An arginine projecting from a helix, with a charged tip for pairing and a long stem for nonpolar contact, is the most distinctive residue of this site on ribonuclease VapC from Methanomicrobiales. The binder is a nanobody, and each chain is numbered sequentially. All structures and binding effects here are model predictions, so experiments could show something different.

Target: MPTLDTSLLVDLIRHDPEAMRTLEAMEQEGLPLATTSINILELYRGAFLSASAQENIREVEAIIQALIELPVTDETYRIFGALAAELRGNGRPIGDFDEVIAAITLAGDGEIVTRDRHFTRVPGLRVRTY

Starting nanobody: QVQLQESGGGLVQAGGSLRLSCAASGRTDSIIDVGWFRQAPGTEREFVAAIDWEDGSTYYADSVKGRFTISIDKAKNTVYLQMNSLKPEDTAVYYCAALAYGTDGVSTDYWGQGTQVTVSS

Co-folded model of the target and the binder:
């Protein structure tokens, strides 16, 4: 159950052709559509910061109704700690939210769909770009 | 898939300078970043510096900031580490490492053989 990253979800809201093709391919493969609680937080933050907040909030709420939400679990805590230390120790920073998203993903299927190439710095994470 | 060859190591007096080179070959279009690591006898390998292959962003360990500069020549697929104001504590085997994206969607580290740097007092 691949994680749909914030960049993909925003692109889907904006009807980006590459994002829409990627979603169609995943649906034809029978893959469930999932994202993390952190990605949902990022969507809401982006909507409230926007000039069209009310409209963007409605779009966010509509898209998340179709998604499975992947939470932080007990396994996530250790994965996050080890990942954060490794990335900083090797000069590969990706940002705190992206570290949590990566840890949640690694605790599950280990695949993320994103336009953010910084995720390729995460050991063991499969990254599908579009 | 990616091969790395370090060069430029040697003996230098404290306060001196040395430039290390890391020549990449193979599937260099898959490289995400290149970094330098070092290991002195009886210690764990430590991070020194890294550079993003695409955008050139650089990162440094605190112990080398202001003294070392990492750079890239994309035409030659070569990463350089300019080491200035060298100290005896910089004595180590220096390794070049590249993180590269595989066809399976998973990144993998590729390592060079290492080059010795010795700083005499």
């Amino acid at each position: 159950m691949p994680t749909l990253d914030t960049s993909l979800l925003v692109d889907l809201i904006r009807h980006d052709p590459e994002a829409m093709r990627t979603l169609e391919a995943m649906e034809q493969e029978g893959l469930p559509l999932a994202t993390t609680s952190i990605n949902i937080l990022e969507l809401y933050r982006g909507a409230f910061l926007s000039a069209s907040a009310q409209e963007n909030i409605r779009e966010v709420e509509a898209i998340i109704q179709a998604l499975i939400e992947l939470p932080v679990t007990d396994e996530t805590y250790r994965i996050f700690g080890a990942l954060a230390a490794e990335l900083r120790g090797n000069g590969r920073p990706i940002g705190d939210f992206d570290e949590v998203i990566a840890a949640i993903t690694l605790a599950g299927d280990g695949e993320i769909v994103t336009r953010d190439r910084h995720f390729t710095r995460v050991p063991g994470l499969r990254v599908r770009t579009y | 898939q990616v091969q790395l060859q370090e060069s430029g190591g040697g003996l230098v007096q404290a306060g001196g300078s040395l430039r290390l080179s890391c020549a990449a070959s193979g599937r260099t279009d898959s490289i995400i970043d290149v970094g330098w690591f070092r290991q002195a006898p009886g210690t764990e390998r430590e991070f020194v510096a890294a550079i993003d292959w695409e955008d050139g962003s650089t990162y440094y360990a605190d112990s080398v900031k202001g003294r070392f500069t990492i750079s890239i020549d994309k035409a030659k697929n070569t990463v350089y580490l300019q080491m200035n104001s060298l100290k005896p504590e910089d004595t180590a085997v220096y390794y070049c490492a590249a993180l590269a994206y595989g066809t399976d969607g998973v990144s993998t580290d590729y390592w060079g053989q290492g080059t010795q740097v010795t700083v005499s007092s």

That arginine is the target's Arg121, and Arg117, Arg92 and Arg126 add to the site's positive charge. Each candidate is made from the current lead, initially the starting design, and compared with it.

## Candidate 1

The binder's Ile32, in CDR1, rests against the target's Thr120. What does p.Ile32Met do?

Prediction: This candidate is expected to be a weaker binder and is set aside. Met32 contacts the target's Arg117 instead, and the binder's Asp33 gains a salt bridge to Arg121. The longer, more flexible side chain may fit less well beside Thr120.

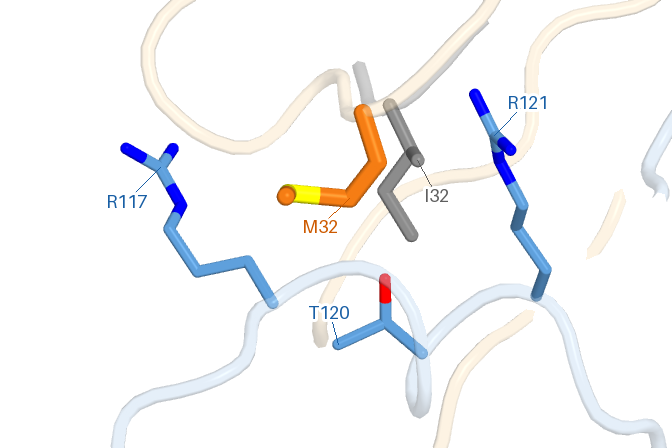
The p.Ile32Met change near target Arg117, Thr120 and Arg121, with the old side chain gray, the new one orange and target residues blue. In every panel, a dashed line is a polar contact in that particular model; only those that persist from model to model count as bonds in the text.

## Candidate 2

In CDR3, the binder's Leu99 lies against the target's Arg92 and Arg121. How does p.Leu99Ile fare?

Prediction: A much weaker binder is expected, so Leu99 stays. No reliable binding pose emerges. Isoleucine is also nonpolar, but branches closer to the backbone, which may spoil the fit against the arginines.

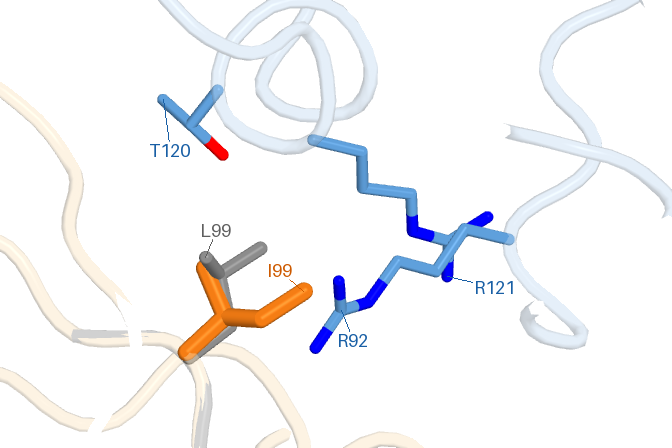
The p.Leu99Ile variant laid onto the earlier design's pose, with target Arg92, Thr120 and Arg121.

## Candidate 3

The binder's Tyr59, in CDR2, touches the target's Gly91 and Pro93, while its Gly105, in CDR3, forms a backbone-to-backbone hydrogen bond with the target's Val127. What follows from p.Tyr59Arg together with p.Gly105Pro?

Prediction: The pair is expected to give a far weaker binder and is dropped. The complex cannot be modelled with confidence. Arginine adds positive charge near a positive site, and proline restricts the backbone and lacks an amide hydrogen, so either could be responsible.

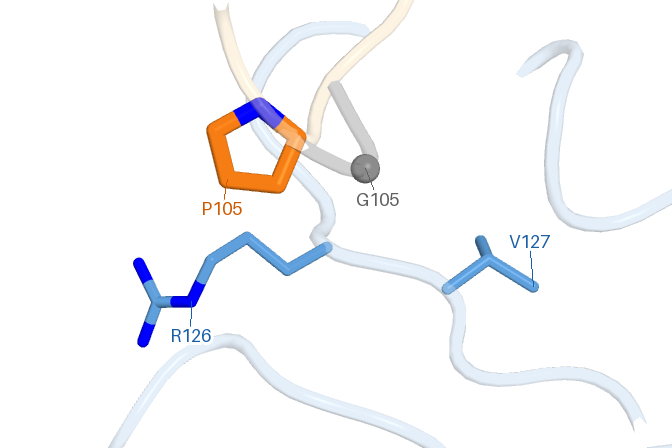
The p.Gly105Pro change, laid onto the earlier design's pose, with target Arg126 and Val127.

## Candidate 4

The binder's Val106, in CDR3, contacts the target's Gly124 and Arg126. What is the effect of p.Val106Ile?

Prediction: The candidate is expected to be a stronger binder and becomes the current lead. Ile106 sits against Arg126, where its extra carbon may cover more of the arginine's stem.

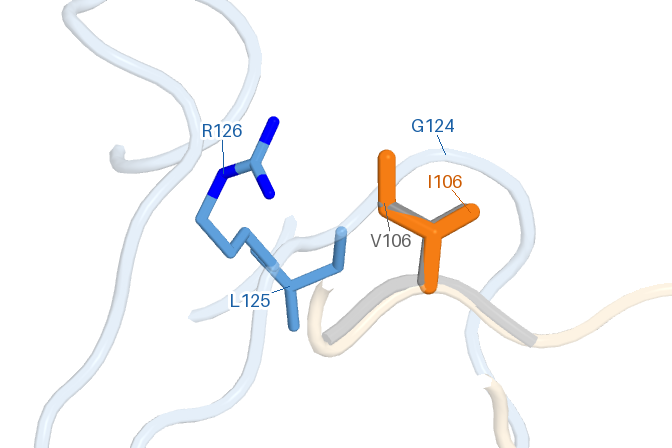
The p.Val106Ile change beside target Gly124, Leu125 and Arg126.

## Candidate 5

In the current lead, the binder's Asp52 in CDR2 forms salt bridges with the target's Arg117 and Arg121. How does p.Asp52Gly compare?

Prediction: Expect a much weaker binder, leaving the lead unchanged. Its placement on the target is uncertain. Glycine removes the carboxylate that probably anchors CDR2 to these arginines.

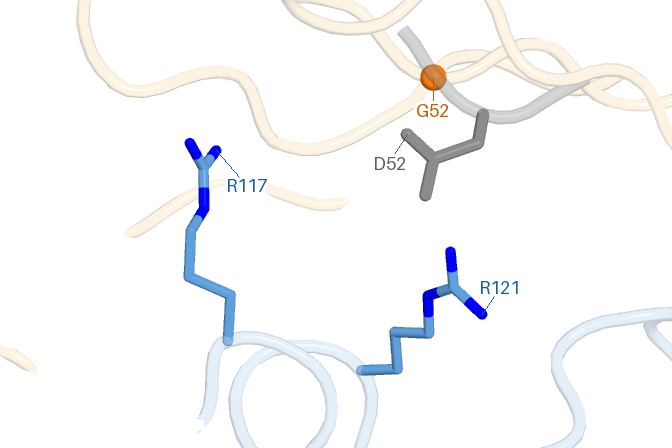
The p.Asp52Gly change near target Arg117 and Arg121.

## Candidate 6

The binder's Gly105 bonds to the target's Val127 through the backbone. What happens with p.Gly105Lys?

Prediction: This one is expected to be a weaker binder, and glycine is retained. The hydrogen bond survives, so the contacts do not explain the decline. Lysine may limit the loop's shape or be repelled by the target's nearby Arg126.

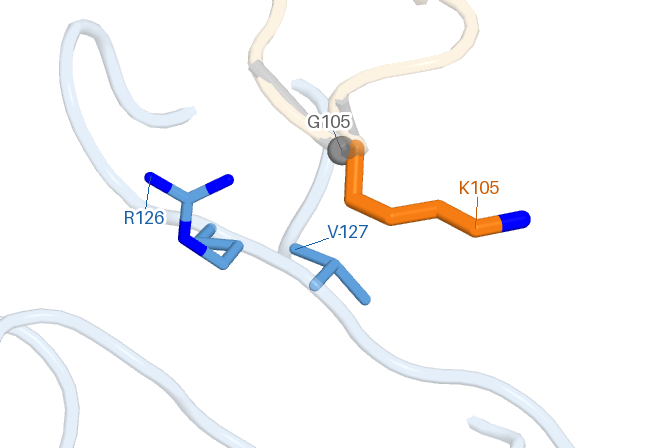
The p.Gly105Lys change beside target Arg126 and Val127.

## Candidate 7

The binder's Leu99 nestles against the target's Arg92 and Arg121. What comes of p.Leu99Asn?

Prediction: The result is expected to be a far weaker binder and is discarded. No dependable pose is found. Asparagine branches like leucine but is polar; taken with the isoleucine result, this suggests that both shape and nonpolar character matter.

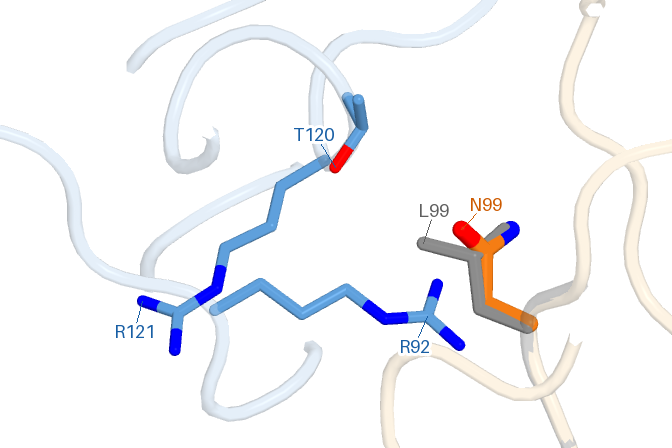
The p.Leu99Asn variant laid onto the earlier design's pose, with target Arg92, Thr120 and Arg121.

## Candidate 8

The binder's Ile32 contacts the target's Thr120. Where does p.Ile32Val leave the design?

Prediction: A stronger binder is expected, and it takes over as the current lead. Val32 only grazes the target's Thr120 and Arg121, so direct contact hardly explains the gain. Since the longer methionine did worse, a compact side chain may help the surrounding residues settle.

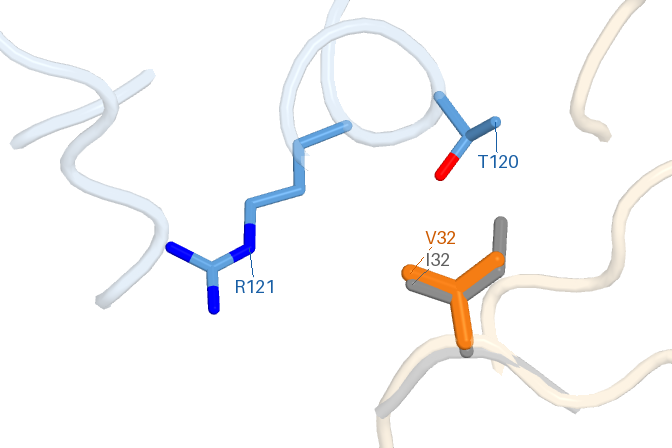
The p.Ile32Val change near target Thr120 and Arg121.

## Candidate 9

The binder's Gly105 meets the target's strand at Val127, backbone to backbone. What does p.Gly105Trp bring?

Prediction: It is expected to be a much weaker binder, so the lead stands. The model cannot place it confidently. A bulky indole ring may keep the backbones apart or distort CDR3.

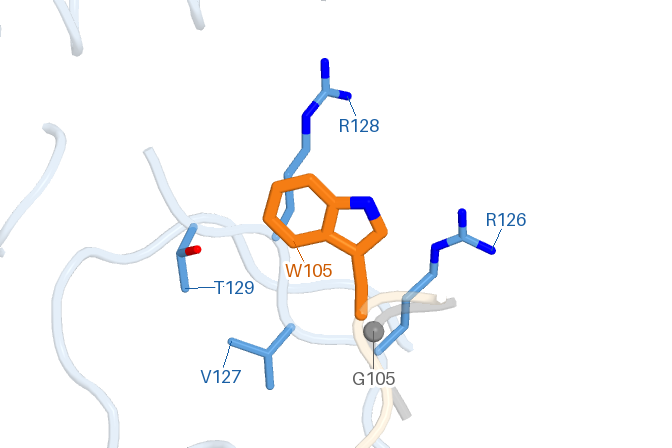
The p.Gly105Trp change with target Arg126, Val127, Arg128 and Thr129.

## Candidate 10

The binder's Ile106 leans on the target's Arg126. How does the design respond to p.Ile106Thr?

Prediction: Isoleucine stays, as this candidate is expected to be a far weaker binder. Thr106 scarcely reaches the target's Leu125 and Arg126. The binder's Asp55 also loses a salt bridge to Arg117, and its Asp104 loses a backbone hydrogen bond to Arg126. Threonine is close to valine in size, so polarity is a likely culprit.

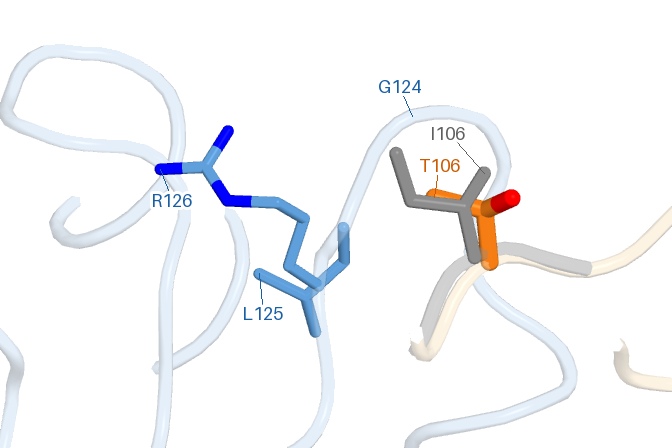
The p.Ile106Thr change beside target Gly124, Leu125 and Arg126.

## Candidate 11

The binder's Asp109, in CDR3, makes a salt bridge with the target's Arg92. What is the outcome of p.Asp109Leu?

Prediction: A much weaker binder is expected, and the change is not kept. The pose is unresolved. Leucine cannot pair with the arginine's charge, which probably costs CDR3 an anchor.

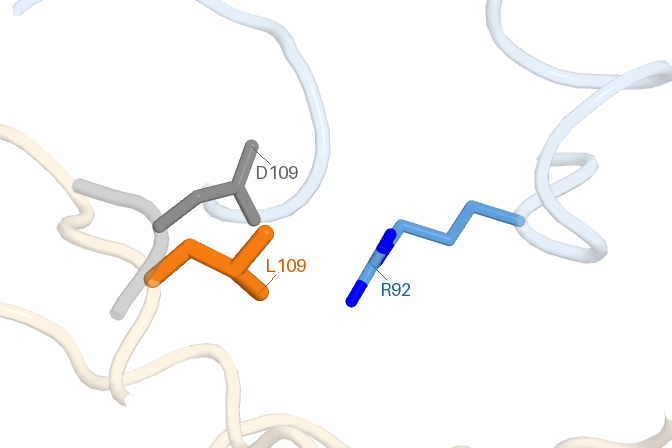
The p.Asp109Leu change near target Arg92.

## Candidate 12

The backbone of the binder's Gly105 is hydrogen-bonded to the target's Val127. How does p.Gly105Phe perform?

Prediction: This candidate is expected to be a far weaker binder and is passed over. It has no trustworthy pose. With lysine and tryptophan also doing worse, the position appears to need glycine's small size or backbone freedom.

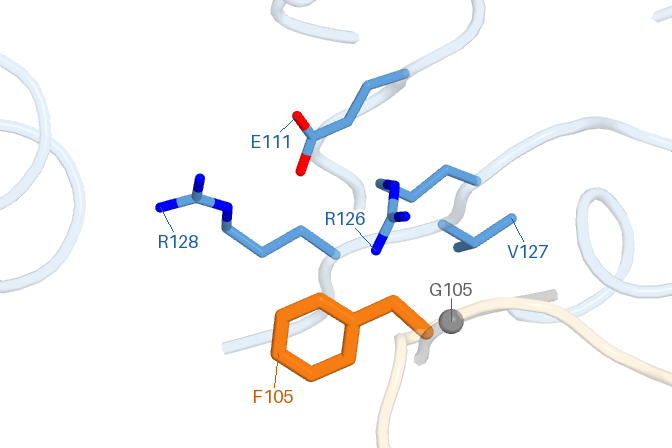
The p.Gly105Phe change with target Glu111, Arg126, Val127 and Arg128.

## Candidate 13

The binder's Asp33, in CDR1, touches the target's Arg92 and forms a salt bridge with it. Its Tyr101, in CDR3, contacts the target's Thr120 and hydrogen-bonds to the Val127 backbone. What do p.Asp33Met and p.Tyr101Leu do together?

Prediction: The combination is expected to be a stronger binder and becomes the current lead. Met33 lies against Arg92 and Arg121, and Leu101 keeps the Thr120 contact. Elsewhere in the binder, Val32 settles against Thr120, Ala50 meets the target's Gly91, and Tyr59 hydrogen-bonds to Arg121. Closer packing may outweigh the lost salt bridge and hydrogen bond, though neither change can be credited alone.

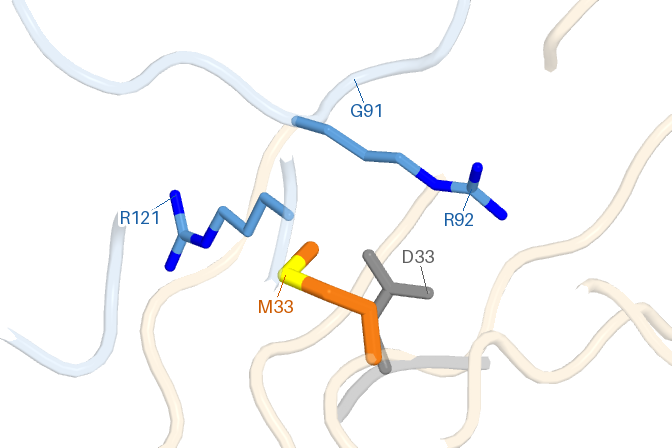
The p.Asp33Met change with target Gly91, Arg92 and Arg121.

## Candidate 14

The binder's Ile106 now touches the target's Gly124 and Arg126. What about p.Ile106Leu?

Prediction: This is expected to be a comparable binder, and the lead is unchanged. Leu106 keeps those contacts and adds the target's Leu125, while the binder's Ala50 loses contact with Gly91. Nonpolar bulk seems to matter more here than the branching pattern.

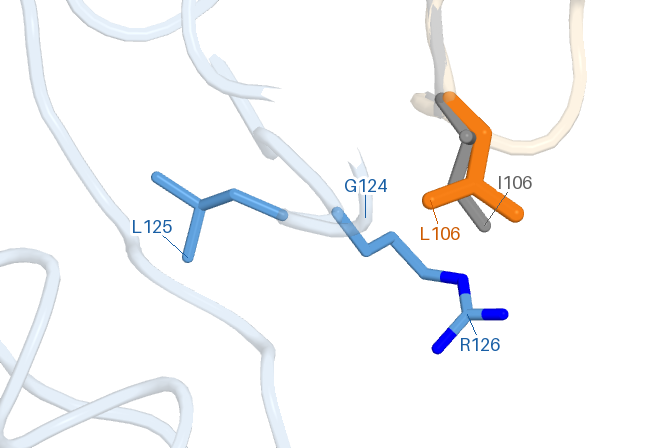
The p.Ile106Leu change beside target Gly124, Leu125 and Arg126.

## Candidate 15

The binder's Asp52 pairs with the target's Arg117 and Arg121. What results from p.Asp52Asn?

Prediction: Aspartate stays, because a far weaker binder is expected. No convincing pose is obtained. Asparagine is nearly the same size but neutral, so this result and the glycine one point to the negative charge as the key.

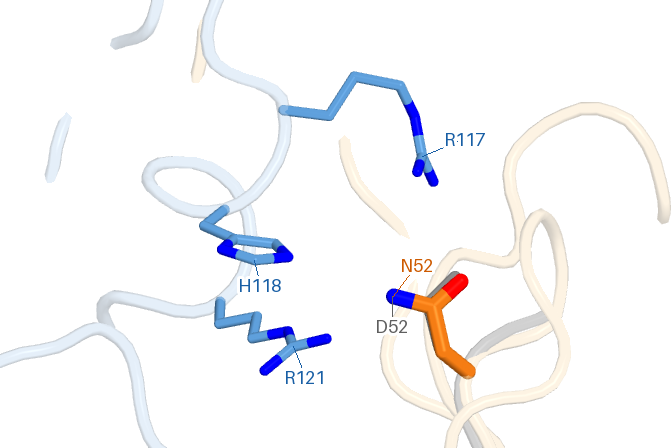
The p.Asp52Asn variant laid onto the earlier design's pose, with target Arg117, His118 and Arg121.

## What the target wants

The best design overall is candidate 13, carrying p.Ile32Val, p.Asp33Met, p.Tyr101Leu and p.Val106Ile. Its interface is modelled with confidence, and it is expected to be a much stronger binder than the starting nanobody.

Final nanobody: QVQLQESGGGLVQAGGSLRLSCAASGRTDSIVMVGWFRQAPGTEREFVAAIDWEDGSTYYADSVKGRFTISIDKAKNTVYLQMNSLKPEDTAVYYCAALALGTDGISTDYWGQGTQVTVSS

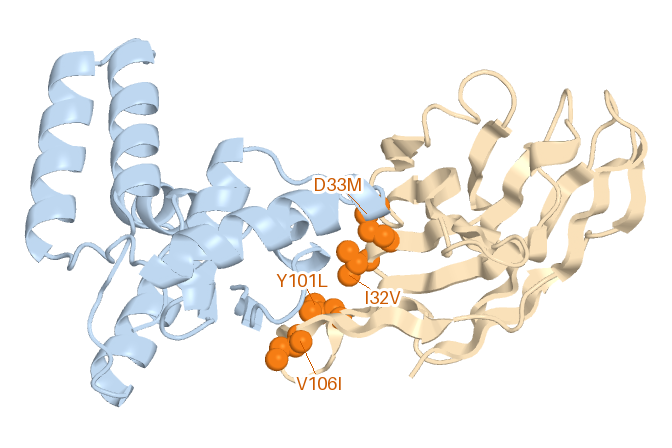
The whole final complex, with the target pale blue, the binder pale orange and side chains that differ from the start as orange spheres.

The predictions favor a binder that meets the target's arginines with both charge and nonpolar surface. Binder Asp52 pairs with target Arg117 and Arg121, and binder Asp109 with target Arg92. Against those side chains, the binder does best with leucine at 99, while isoleucine or leucine at 106 suits target Arg126. Near target Thr120, a compact valine is favored at binder position 32. Binder Met33 and Leu101 are favored as a pair, so not every salt bridge is needed.

Binder Gly105 holds to the backbone of target Val127, and binder Ser107 to that of Thr120. The binder's framework Phe37 and Phe47, together with Tyr59, cover the target from Gly89 to Pro93, although none of them is tested alone.

On the binder, the predictions argue against removing the charge at 52 or 109, placing polar side chains at 99 or 106, moving the branch point at 99, lengthening the side chain at 32, or putting a large residue at 105.